The target was a bacterial Roadblock/LC7 domain-containing protein.

Target sequence: MDTRKASASERFARRISQIDGVASFVLVRRDGRVITHNLDDPDDLAALTTLCGLQADSIARALGFSQIDTLMLRRKEKEHLALFKLDRYFLGIIQRPDSDSEKLAQDVRSFLATLKPRTPRN

Starting nanobody, numbered sequentially along the chain, as is the target: QVQLQESGGGLVQAGGSLRLSCAASGYTVSSAVNGWYRQAPGKEREFVAAILKSGGTIYADSVKGRFTISRDNAKNTVYLQMNSLKPEDTAVYYCAAMFFRRGSEYYWGQGTQVTVSS

Every structure and outcome here came from computational prediction, and no binding was measured.

## Round 1: F100M

The first swap replaced the aromatic ring of the binder's F100, in CDR3, with a flexible methionine. The starting design had no reliable placement on the target, so F100 had no known partners.

Summary for F100M: a predicted setback. The variant could not be placed either, leaving no contacts to explain the drop, and F100 stayed.

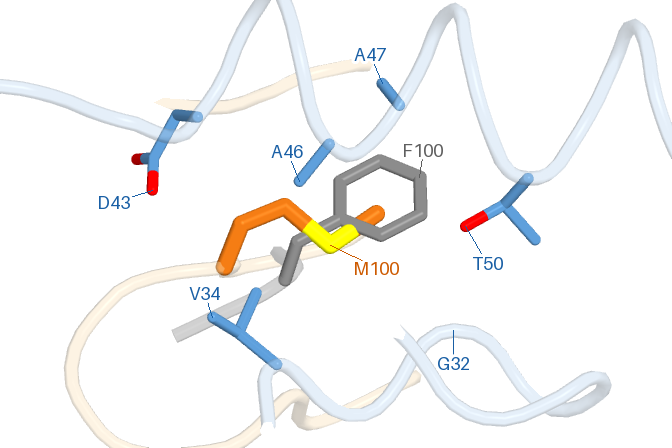
F100M near the target's G32, V34, D43, A46 and A47, with the old side chain gray, the new one orange and target residues blue. The close-ups each come from a single predicted structure, whose polar contacts are dashed; a bond that most other predictions lack is treated as absent in the text.

## Round 2: Y106L

Also in CDR3, the binder's Y106, its contacts unknown, became a smaller, nonaromatic leucine.

Y106L was worth a look, because it impaired predicted binding. The binding mode remained uncertain, as did the reason, and the swap was dropped.

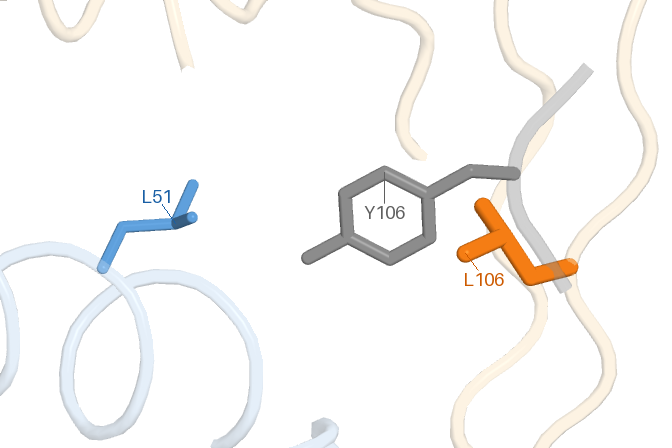
Y106L beside the target's L51.

## Round 3: L52G

This swap removed the side chain of the binder's L52, in CDR2, which had no assignable contacts.

Here was the deal with the L52G variant: it was predicted to bind worse. No dependable pose emerged, though losing a hydrophobic side chain and loosening the loop were both plausible costs. Leucine stayed.

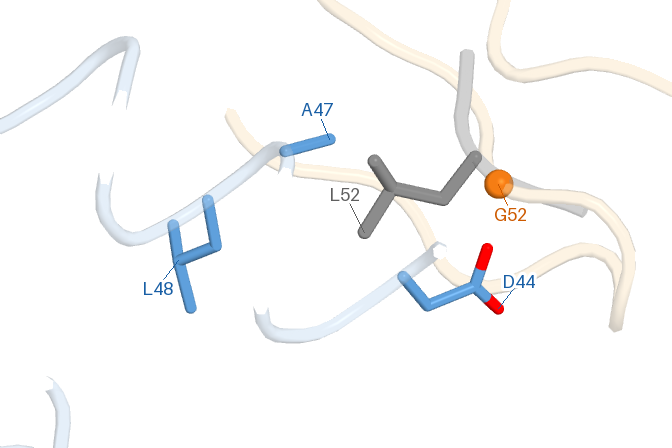
L52G near the target's D44, A47 and L48.

## Round 4: F100N

The binder's F100, still without known partners, became a small, polar asparagine.

F100N seemed to diminish modelled affinity and was discarded. Its placement was unresolved, but together with methionine it hinted that the ring mattered.

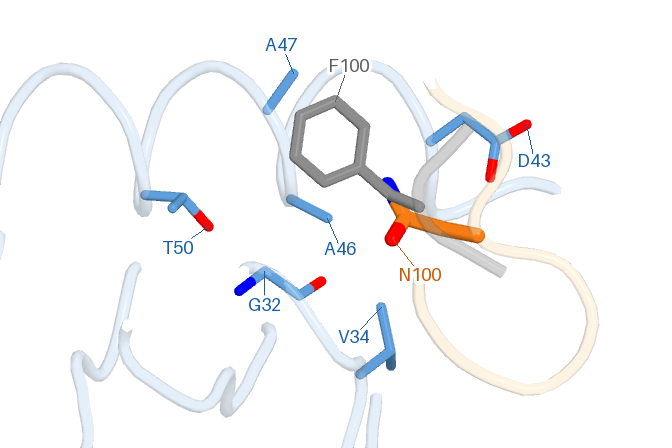
F100N near the target's G32, V34, D43, A46 and A47.

## Round 5: L52E

Negatively charged glutamate replaced the binder's L52, whose contacts were still undefined.

Summary for L52E: a computed setback, so leucine stayed. There was no trustworthy pose to inspect, but both glycine and glutamate had given up hydrophobic surface.

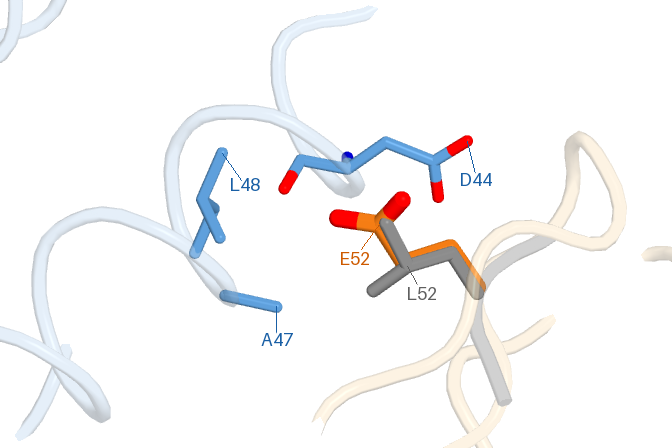
L52E near the target's D44, A47 and L48.

## Round 6: K53R

The binder's K53, a CDR2 residue with no established contacts, became arginine, keeping the positive charge on a broader group.

K53R merited a look, because it weakened predicted binding. The uncertain structure could not show why, but charge alone was apparently not enough. Lysine was retained.

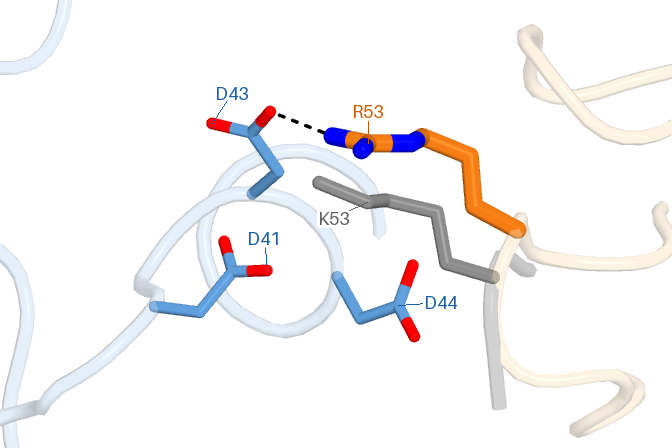
K53R near the target's D41, D43 and D44.

## Round 7: I58L

In CDR2, the binder's I58, its partners likewise unknown, became its isomer leucine.

The deal with I58L was that it was expected to bind about the same. The pose stayed unsettled, and the similar size and hydrophobicity perhaps made the two interchangeable. The starting design remained the best so far.

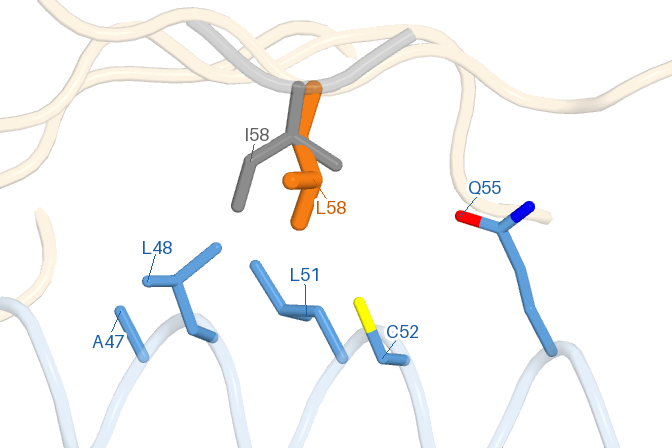
I58L near the target's A47, L48, L51, C52 and Q55.

## Round 8: R101G

Glycine replaced the long, charged side chain of the binder's R101, in CDR3, for which no contacts could be assigned.

R101G seemed to enhance predicted affinity, and it became the best design so far. The nanobody now had a credible pose, with the G101 backbone hydrogen bonded to the target's D43. Glycine's flexibility and lack of bulk may have let the loop approach this aspartate.

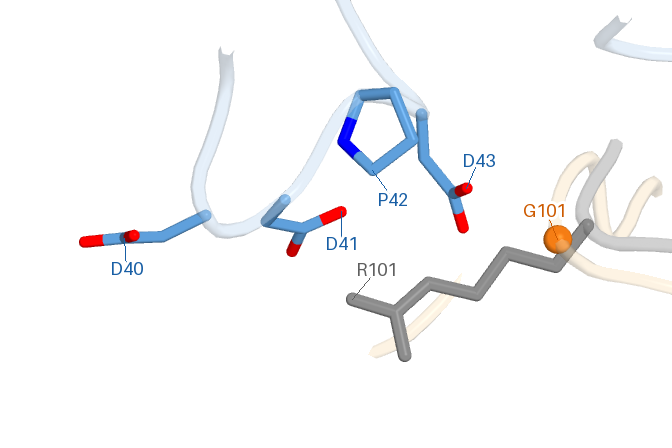
R101G near the target's D40, D41, P42 and D43.

## Round 9: S104L

On the R101G design, the binder's S104, which rested against the target's R33 from CDR3, became a larger, hydrophobic leucine.

Summary for S104L: a predicted setback. The pose became unreliable again, perhaps because the loop could not accommodate the extra bulk in this design. The swap was not kept.

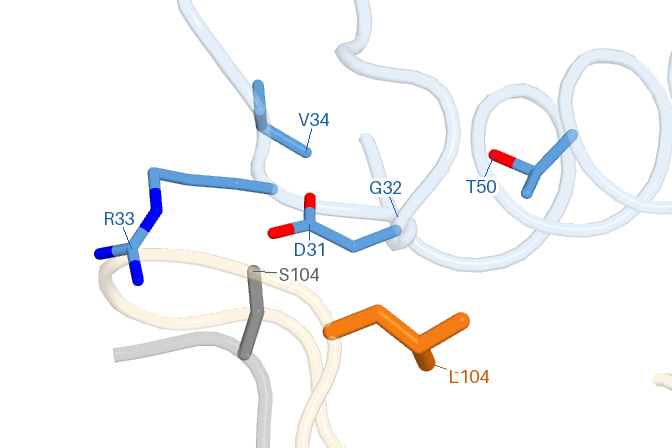
S104L laid onto the earlier design's pose, near the target's D31, G32, R33, V34 and T50.

## Round 10: Y59F

The binder's Y59, in CDR2, only grazed the target's Q55. Phenylalanine removed its hydroxyl.

Y59F was worth a look, because it left computed binding about where it was. F59 brushed Q55 just as lightly, suggesting that the hydroxyl contributed little. Tyrosine stayed.

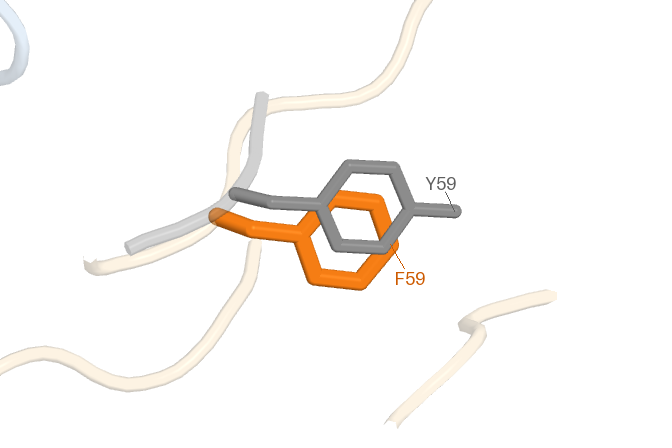
Y59F, with no target residue close enough to be drawn.

## Round 11: Y106R

The binder's Y106, which now made faint contact with the target's D31, became a positively charged arginine.

Here was the deal with Y106R: it was predicted to bind better, and it joined R101G in the best design so far. R106 lightly touched the target's D31 and T50, too little to explain the gain. A long, positive side chain might suit the vicinity of an aspartate, which would also fit leucine's poorer showing.

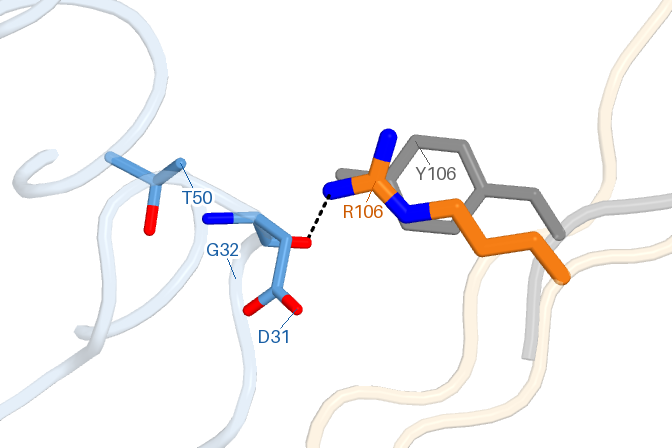
Y106R near the target's D31, G32 and T50.

## Round 12: A50V

The binder's A50, in CDR2, just reached the target's L51. Valine added two methyl groups.

A50V seemed to diminish modelled affinity sharply and was dropped. The model could no longer place the nanobody with confidence. A branched side chain may have crowded the target or neighboring binder residues.

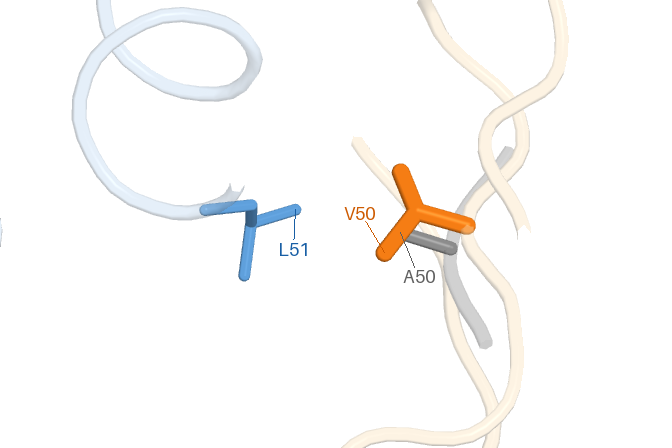
A50V beside the target's L51.

## Round 13: L52N

The binder's L52 now lay against the target's D44 and L48. Asparagine offered similar size with a polar tip.

Summary for L52N: a large predicted setback, so leucine stayed. No reliable pose survived. Like glycine and glutamate, asparagine probably could not replace the hydrophobic contact with the target's L48.

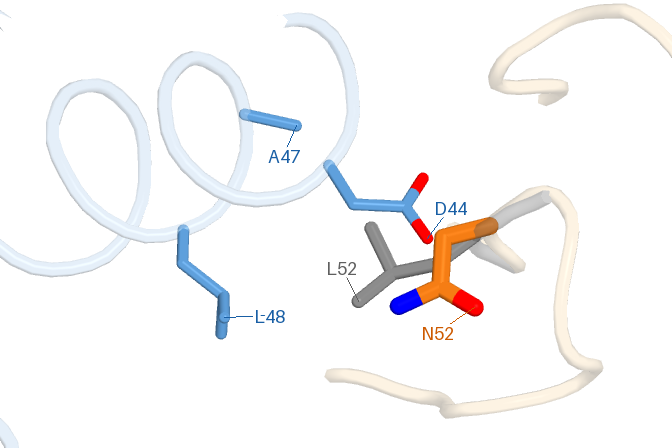
L52N laid onto the earlier design's pose, near the target's D44, A47 and L48.

## Round 14: F100Y

The binder's F100 nestled against the target's G32, D43, A46 and A47. Tyrosine added a hydroxyl to its ring.

F100Y deserved a look, because it improved predicted binding, and it was carried forward. Y100 kept those contacts and added a hydrogen bond from its backbone to the target's D43. Since that bond did not involve the hydroxyl, the swap may have helped by seating the ring and loop slightly differently.

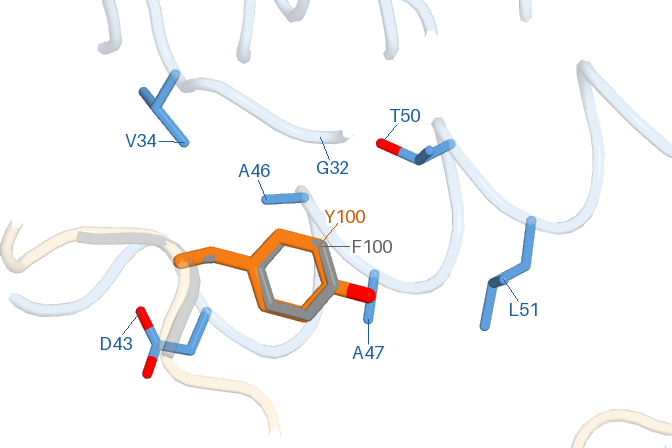
F100Y near the target's G32, V34, D43, A46, A47, T50 and L51.

## Round 15: S104L

Leucine again replaced the binder's S104, which sat against the target's R33, this time in a design that also carried Y106R and F100Y.

The deal with this S104L variant was that it was expected to bind better, making it the best design so far. L104 pressed against the target's G32 and R33. The binder's Y100 also reached the target's V34, and the binder's G103 formed a backbone-to-backbone hydrogen bond with that valine. One or both intervening swaps may have positioned CDR3 to use the bulk it had not tolerated in round 9.

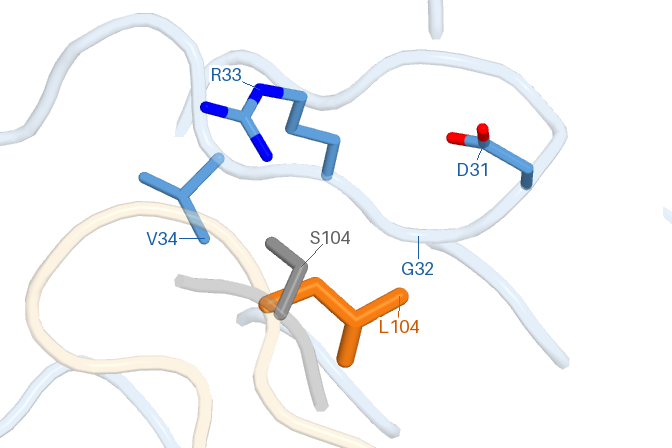
S104L near the target's D31, G32, R33 and V34.

## Round 16: V33P

The binder's V33, in CDR1, leaned on the target's D43 and A47. Proline constrained the backbone and removed its amide hydrogen.

V33P seemed to diminish computed affinity greatly, and valine stayed. The pose became uncertain, possibly because proline distorted the backbone that held this side chain against the target's helix.

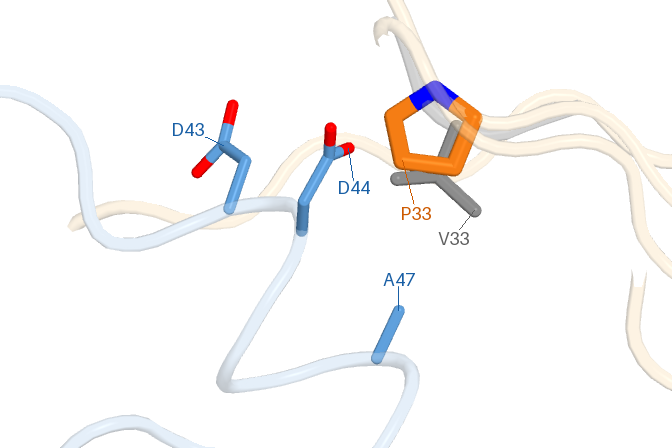
V33P near the target's D43, D44 and A47.

## Round 17: Y100H

The binder's Y100 covered the target's G32, V34, D43, A46 and A47, and its backbone hydrogen bonded to D43. Histidine brought a smaller, more polar ring.

Summary for Y100H: a large predicted setback, and it was dropped. H100 kept the backbone bond but lost the packing. Hydrogen bonds from the binder's G103 to the target's V34, and from the binder's R106 to the backbone of the target's D31, also vanished. Together with methionine and asparagine, this suggested that a large, mostly nonpolar ring anchored the loop.

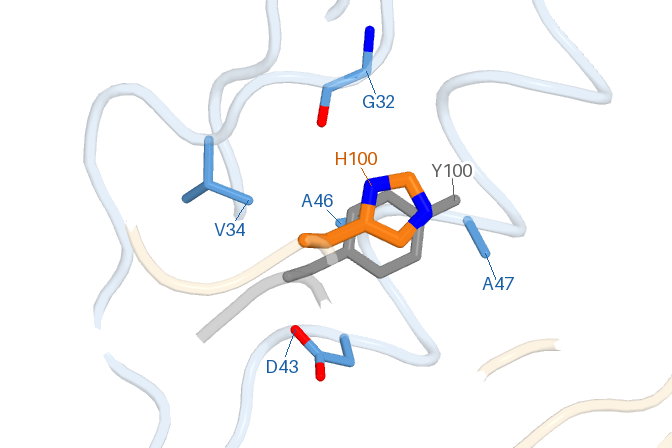
Y100H near the target's G32, V34, D43, A46 and A47.

## The best design and what the target favors

The best design overall came from round 15 and carried F100Y, R101G, S104L and Y106R. It was predicted to bind far better than the start, with moderate confidence in its interface.

Final sequence: QVQLQESGGGLVQAGGSLRLSCAASGYTVSSAVNGWYRQAPGKEREFVAAILKSGGTIYADSVKGRFTISRDNAKNTVYLQMNSLKPEDTAVYYCAAMFYGRGLERYWGQGTQVTVSS

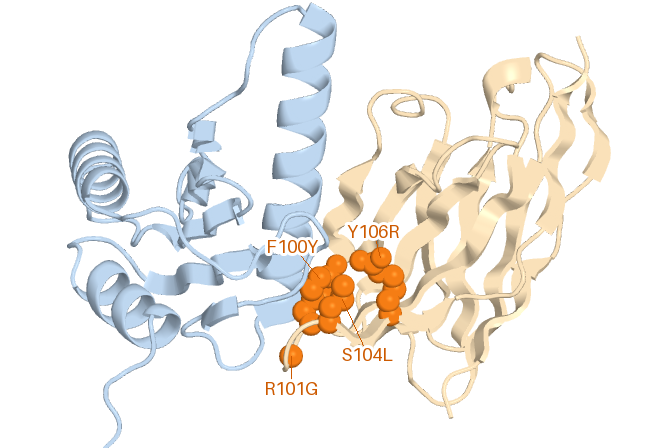
The final complex, with the target pale blue, the binder pale orange and the side chains that differ from the start as orange spheres.

In CDR3, the predictions favored a large aromatic at 100, preferably tyrosine, spanning the target's G32 and V34 and the helix at D43, A46 and A47. Glycine suited 101, whose backbone bonded to the target's D43. The binder's G103 and R106 hydrogen bonded to the target's backbone at V34 and D31, respectively. Leucine at 104 covered the target's G32 and R33, but helped only after the swaps at 100 and 106.

Elsewhere, the modelled interface paired hydrophobic binder residues with the target's helical surface: V33 with A47, L52 with L48, I58 with L48 and L51, and framework F47 with L51. The binder's K53 formed salt bridges with the target's D41 and D43, while K53 and S54 hydrogen bonded to the target's D44. The binder's F47, S54 and G103 were never varied, and conservative swaps at 58 and 59 changed little.

The predictions argued against proline at 33, valine's extra bulk at 50, glycine or polar residues at 52, arginine at 53, leucine at 106, and smaller or nonaromatic side chains at 100.